Researcher: The target is a DUF922 domain-containing protein from Christiangramia. Where does our 67-residue minibinder sit on it?

Target sequence: MKKVFLVLFFFGISHIGCAQENRKIEWADIDRLSWQNFEASPDHSIDFSANTNSGMSYSWNYSTSTGKPELTHEVKSNFYPDLSWVKDVNNPAYLLAHEQLHFDITELHARKLRKRLAEYEIGRRIRHDLKKLYNITEAERVAMQNRFDEETSHSENKEAEVLWRKFVASKLAEYEDFAL

Starting binder: MSDESARKFLEGELDNPSLEANVEGDKATFKIKSPPLTDEEKQILIDMFIDDDMSEDELANFLEALQ

Predicted structure:
Amino acid sequence: MKKVFLVLFFFGISHIGCAQENRKIEWADIDRLSWQNFEASPDHSIDFSANTNSGMSYSWNYSTSTGKPELTHEVKSNFYPDLSWVKDVNNPAYLLAHEQLHFDITELHARKLRKRLAEYEIGRRIRHDLKKLYNITEAERVAMQNRFDEETSHSENKEAEVLWRKFVASKLAEYEDFAL
Amino acid sequence: MSDESARKFLEGELDNPSLEANVEGDKATFKIKSPPLTDEEKQILIDMFIDDDMSEDELANFLEALQ
């Protein structure tokens, strides 16, 4: 099927001689983004000045090696340099702070998911239940990301930016126990 | 999933390995880390983790991990 072949070719042509995922920067591993982290060519069909590509990944492990069922889990918030871009604008600290907040919103939702996973009790449908928790949290993340850009007019409303920075900082502090 | 499989799974009567899943976006991969599984252990894992909301790619990946 042409779509399957094209997808495989796309992933295989990212300048590495093996099948690979996009390179990631974890939120926990950096203090803040810099414009050097935005490595993708700009999409000139989009009128935004920059684009942060970030998302959550999670893993879980089920084991009975201790003589009883145990479930462990891990959630990461990831920034994808190869998928994130900035246009040739005056790359101001203001725009970078806007893009950083997109990544902070992803971390906020990673913390919310870690809390939901910590509260999960092993049931009969582990894979299904964990996927449902992820999907609910992902829908909330996407909704907040969209609301952020709408209310700030894609970085053009400076008063709204200040309110959003305070809001996200407050929410991250509320979930500080679920930071990595 | 049968009640007996669920009971064995939830009560830790399996002498089974760890099952690891990694999920990013729409993609999931599965690994078994432990001694080879018995046929009974494979069937319990199938009963507990396979359901009708798996994509074809997820199912194939899971079944490959059981081998």
């Amino acid at each position: 099927m042409k779509k399957v072949f094209l997808v495989l070719f796309f992933f295989g042509i990212s300048h590495i001689g093996c099948a690979q995922e996009n390179r990631k920067i974890e939120w926990a591993d950096i203090d803040r983004l810099s414009w050097q982290n935005f490595e993708a060519s700009p999409d000139h069909s989009i009128d935004f000045s920059a684009n942060t590509n970030s998302g959550m990944s999670y893993s879980w492990n089920y084991s009975t090696s201790t003589g009883k069922p145990e479930l462990t889990h891990e959630v990461k918030s990831n920034f994808y340099p190869d998928l994130s871009w900035v246009k040739d604008v005056n790359n101001p600290a203001y725009l970078l702070a806007h893009e950083q907040l997109h990544f902070d919103i992803t971390e906020l939702h990673a913390r919310k998911l870690r809390k939901r996973l910590a509260e999960y009790e092993i049931g009969r449908r582990i894979r299904h239940d964990l996927k449902k928790l992820y999907n609910i949290t992902e829908a909330e993340r996407v909704a907040m990301q969209n609301r952020f850009d709408e209310e700030t007019s894609h970085s053009e409303n400076k008063e709204a930016e200040v309110l959003w920075r305070k809001f996200v900082a407050s929410k991250l502090a509320e979930y500080e126990d679920f930071a990595l | 999933m049968s009640d007996e499989s669920a009971r064995k799974f939830l009560e830790g009567e399996l002498d089974n390995p760890s099952l690891e899943a990694n999920v990013e976006g729409d993609k999931a991969t599965f690994k078994i880390k432990s001694p080879p599984l018995t046929d009974e252990e494979k069937q319990i894992l199938i009963d507990m983790f396979i359901d009708d909301d798996m994509s074809e790619d997820e199912l194939a990946n899971f079944l490959e991990a059981l081998q």

Modeller: Its first strand pairs with the target strand carrying Y58, W60 and Y62, while its helices and loops meet a basic patch running from target R124 to K131. Structures and outcomes here are computed rather than measured, with every effect resting on how a structure prediction rates the interface. Each mutant is compared with the template, the best design so far.

Researcher: What do F9N and E11F in the first helix do, together with L19F in the first strand?

Modeller: Predicted binding is about unchanged, so the template stays. Position 9 lets go of target Y62 and I126, while F11 settles against target T64 and P69. The binder shifts, and position 19 pairs its backbone with target T64 instead of Y62. Gains and losses may cancel.

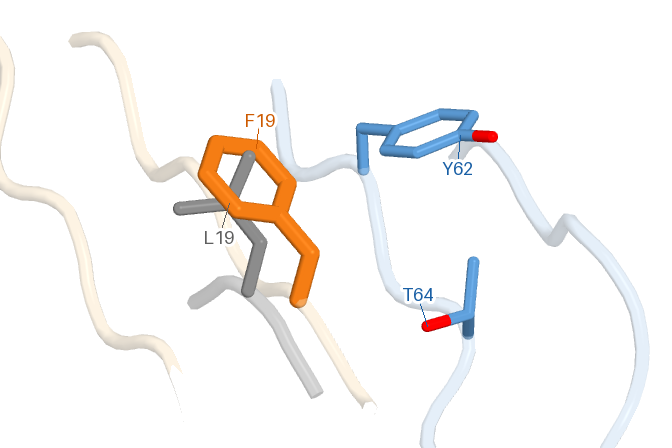
L19F beside target Y62 and T64, with the old side chain gray, the new one orange and target residues blue. Only one of the repeated predictions is pictured each time, with dashes for its possible hydrogen bonds; some don't hold up in repeat predictions, and the text doesn't count them.

Researcher: And N16I, in the loop before the first strand?

Modeller: That gives a large predicted gain and becomes the template. Asparagine only grazes target T64, whereas isoleucine rests on target Y62 and forms backbone hydrogen bonds with T64. The backbone of binder P17 also bonds to target S63. A hydrophobic side chain against the ring probably holds the loop where it can extend the strand pairing.

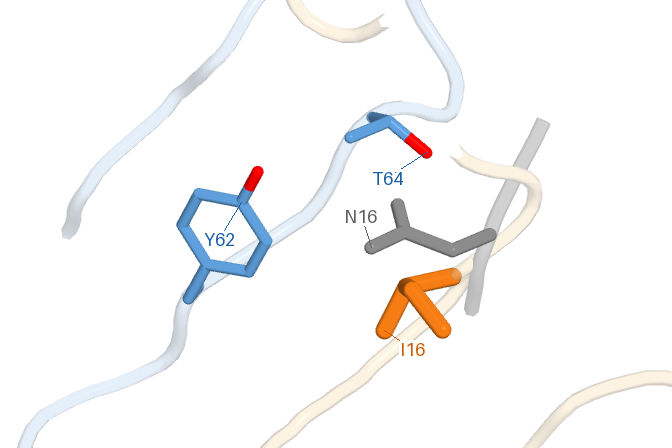
N16I with target Y62 and T64.

Researcher: What about the loop replacements D15G, G25Y and D26L?

Modeller: Predicted binding is greatly reduced. These positions have little or no target contact in the template, and the mutant cannot be placed reliably, so contacts offer no explanation. Adding one glycine and removing another may alter the loop shapes.

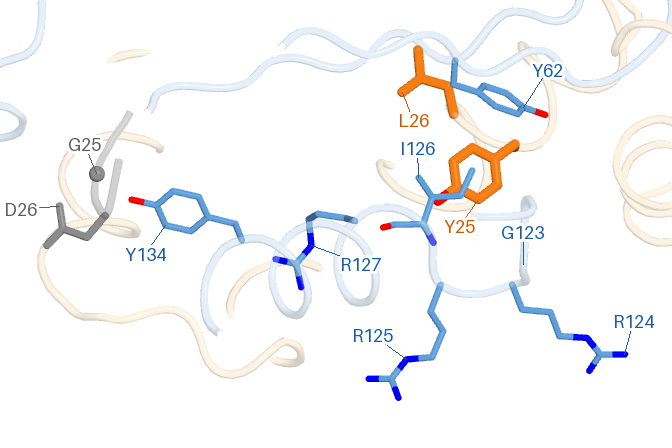
D26L and G25Y overlaid on the template's pose, with target Y62, G123 to R127 and Y134.

Researcher: How do F9Y, D15Y and E24Q fare?

Modeller: They are predicted to weaken binding sharply. Y9 hydrogen-bonds to target Y62 but gives up phenylalanine's packing there and on I126, while Y15 meets target G67. In the first strand, Q24 lies against target S59, losing glutamate's salt bridge to target K24 and its contacts with S57 and Y80. Lost packing and lost charge could both contribute.

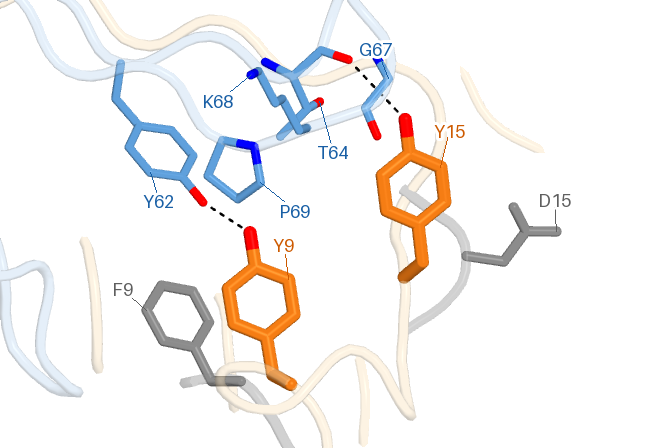
F9Y and D15Y with target Y62, T64 and G67 to P69.

Researcher: What does F9I do alone?

Modeller: It is predicted to be deleterious. Isoleucine touches target T64 in place of Y62 and I126, and binder L14 and P17 lose their backbone hydrogen bonds to the target. Being hydrophobic seems insufficient here, and the reach of the flat phenyl ring may matter.

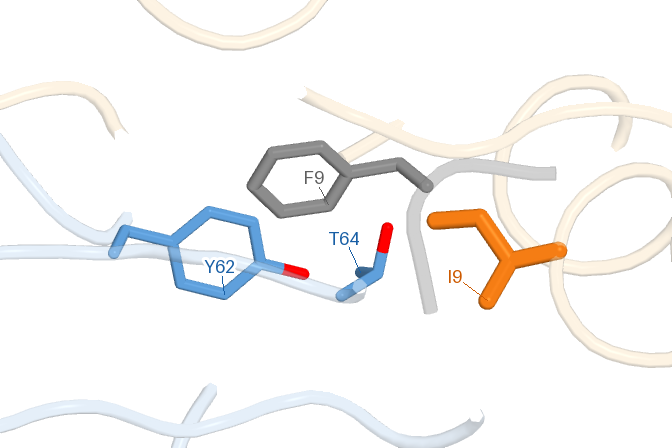
F9I with target Y62 and T64.

Researcher: Suppose E24H comes with F49Q in the second helix and D51F in the following loop?

Modeller: The result is a large predicted loss, with no dependable pose. In the template, E24 pairs with target K24, D51 with target R125 and R127, and F49 sits against target W60 and I126. Removing two complementary charges and an aromatic anchor plausibly explains it, though their shares are unknown.

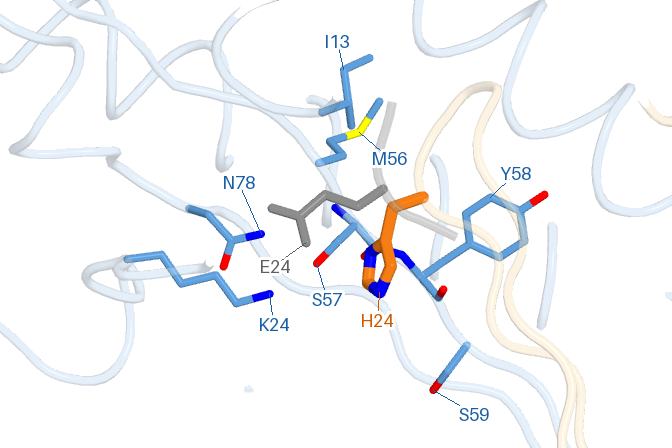
E24H overlaid on the template's pose, with target K24, S57 to S59 and N78.

Researcher: And L19I by itself?

Modeller: Predicted binding is reduced. Isoleucine keeps leucine's packing on target W60 and Y62 and its backbone pairing, and adds a backbone hydrogen bond to target N61. Binder P17 loses its bond to target S63, but such similar contacts do not clearly explain the loss.

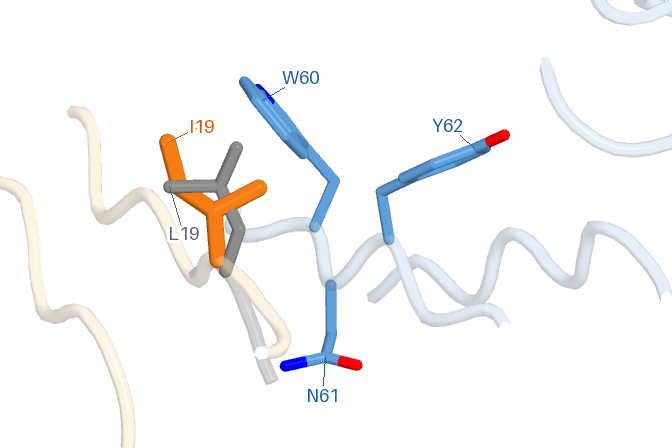
L19I with target W60, N61 and Y62.

Researcher: What happens with G25M, in the loop after the first strand?

Modeller: It is predicted to be strongly deleterious. Glycine has no lasting target contact, while methionine lies against target S57 and Y58 and pairs with the Y58 backbone. However, the binder shifts, and its F9 leaves target I126 and loses its hydrogen bond to Y62. Glycine may permit a turn that keeps the rest aligned.

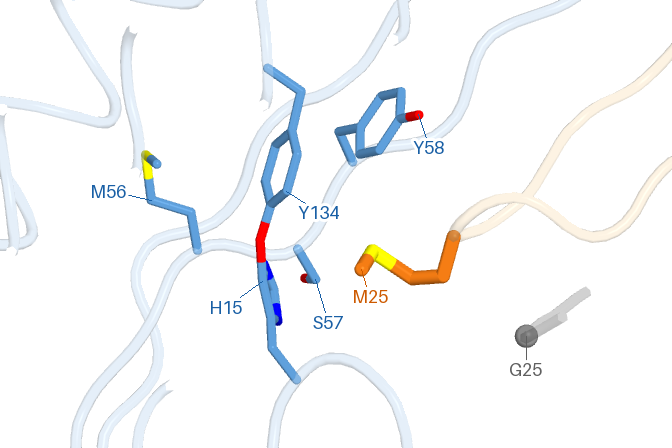
G25M with target M56, S57 and Y58.

Researcher: What if L19I is combined with neighbouring E20N and with M48V in the second helix?

Modeller: Predicted binding is improved, and all three join N16I in the template. I19 retains its contacts with target W60 and Y62. N20 hydrogen-bonds to the target W60 backbone, where glutamate hardly makes contact, and V48 largely withdraws from target R124. Binder L10 gains target I122, while binder F9 loses its hydrogen bond. Since L19I alone is a predicted loss, its companions apparently compensate or change its fit, but neither is isolated.

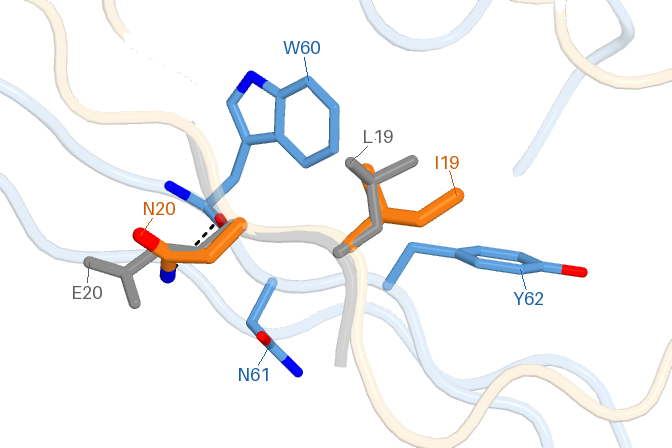
L19I and E20N with target W60, N61 and Y62.

Researcher: How about S5A in the first helix, I16D, and F30Y in the second strand?

Modeller: Together they bring a large predicted loss. Position 5 stays clear of the target. D16 loses the packing on target Y62 and the bonds to T64, and Y30 only brushes target R127, on which phenylalanine rests. The change at 16 fits a preference for a hydrophobic residue, although F30Y may contribute.

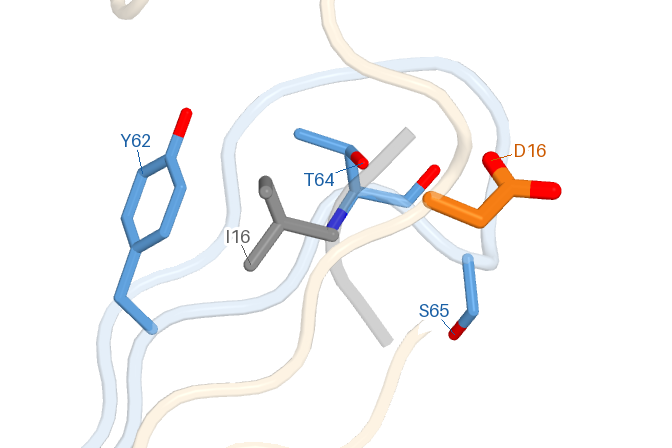
I16D with target Y62, T64 and S65.

Researcher: What follows from D3E in the first helix, with S18N and V23G in the first strand?

Modeller: Predicted binding is much reduced. E3 preserves the salt bridge to target R124, but N18 loses serine's hydrogen bond to target N61, and G23 loses valine's packing and backbone pairing with target Y58. The strand replacements look the likelier cause, since valine favors a strand and glycine loosens one.

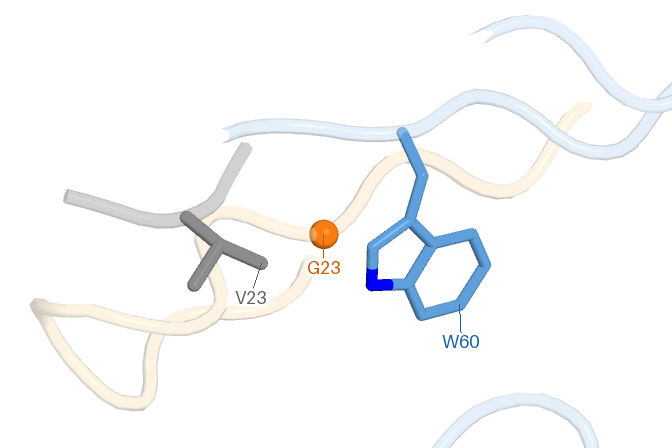
V23G with target W60.

Researcher: And N22S, in that same strand?

Modeller: It is predicted to be roughly neutral and is not kept. Both residues merely skim target Y58 and S59, so there seems little to gain or lose.

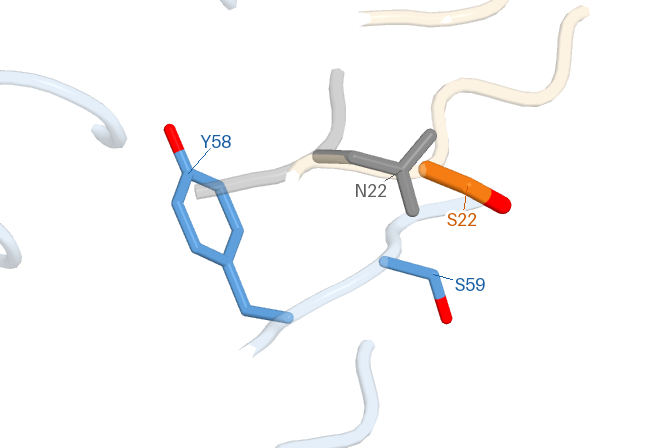
N22S with target Y58 and S59.

Researcher: What do L10K in the first helix, D15Q and N20G do?

Modeller: They are predicted to weaken binding. K10 gives up leucine's snug contact with target I122 and G123, and G20 loses the hydrogen bond to target W60. Q15 gains a hydrogen bond to target T64, but binder L14 loses one there. A charge at a hydrophobic contact and a more flexible strand could each be costly.

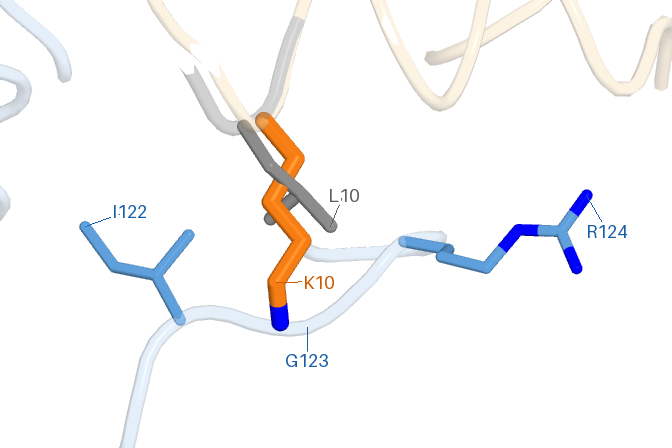
L10K with target I122, G123 and R124.

Researcher: How does the mutant with A6E in the first helix, I16R and F30V compare?

Modeller: It shows a large predicted loss, and its placement is uncertain. In the template, these positions lean on target R124, Y62 and R127, respectively. Two nonpolar side chains become charged and the third shrinks, which may spoil that packing.

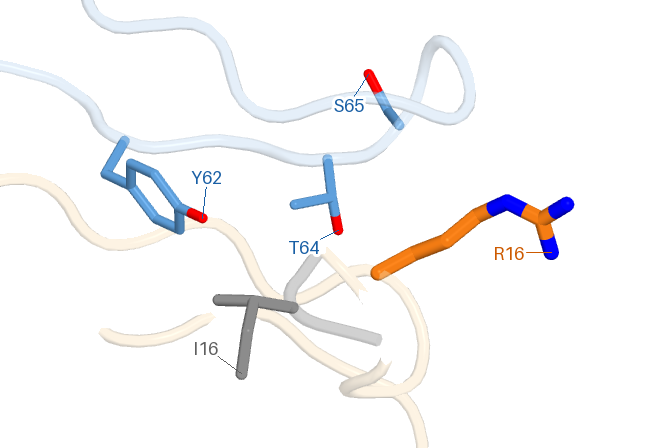
I16R with target Y62, T64 and S65.

Researcher: And F9K and F49Q, with the loop replacement P17A?

Modeller: These are predicted to weaken binding greatly. K9 leaves target Y62 and I126. Q49 hydrogen-bonds to target R127 but no longer packs against W60 and I126, and the A17 backbone bonds to target T64, where proline's bonds to S63. Polar contacts apparently cannot make up for the two rings, though no replacement is isolated.

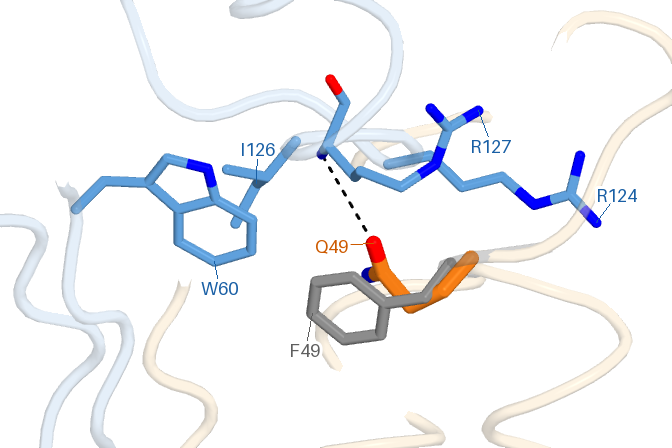
F49Q with target W60, R124, I126 and R127.

Researcher: Which design is best overall?

Modeller: The one carrying N16I, L19I, E20N and M48V, which has a confidently modelled interface and a large predicted gain over the start.

Its sequence: MSDESARKFLEGELDIPSINANVEGDKATFKIKSPPLTDEEKQILIDVFIDDDMSEDELANFLEALQ

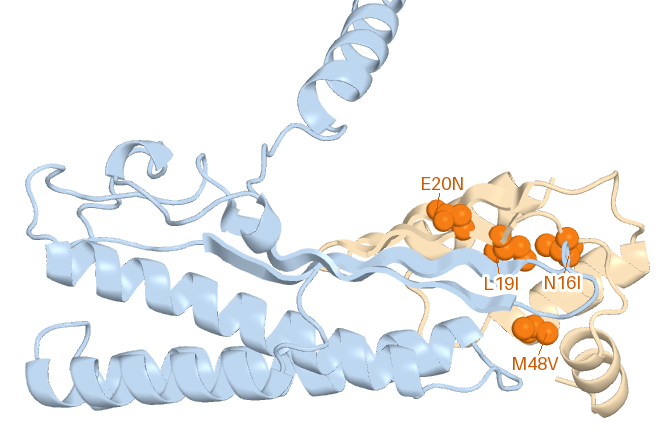
The final complex, with the target pale blue, the binder pale orange and side chains that differ from the start as orange spheres.

Researcher: What does this target want from a binder?

Modeller: The predictions favor backbone pairing along target Y58 to T64, with hydrophobic side chains covering the aromatic rings. The clearest evidence is for binder I16 against target Y62, and binder F9 against target Y62 and I126. Binder I19, A21, V23 and F49 extend that cover, although isoleucine at 19 is favored only alongside N20 and V48.

Around this core, the predictions favor binder L10 on target I122, binder F30 on target R127, and small polar side chains at binder positions 18 and 20 for hydrogen bonds. Acidic residues meet the positive charges: binder D3 pairs with target R124, E24 with K24, D51 with R125 and R127, D53 with R127, and E58 with K131. These preferences are less certain, because they rest on combined replacements or on modelled contacts alone.

The predictions disfavor charged or polar residues at binder position 16, replacing the phenylalanines, and mutants that put glycine into the pairing strand. They also disfavor bulk at binder G25, where new local contacts can come with a shifted pose and a poorer interface overall.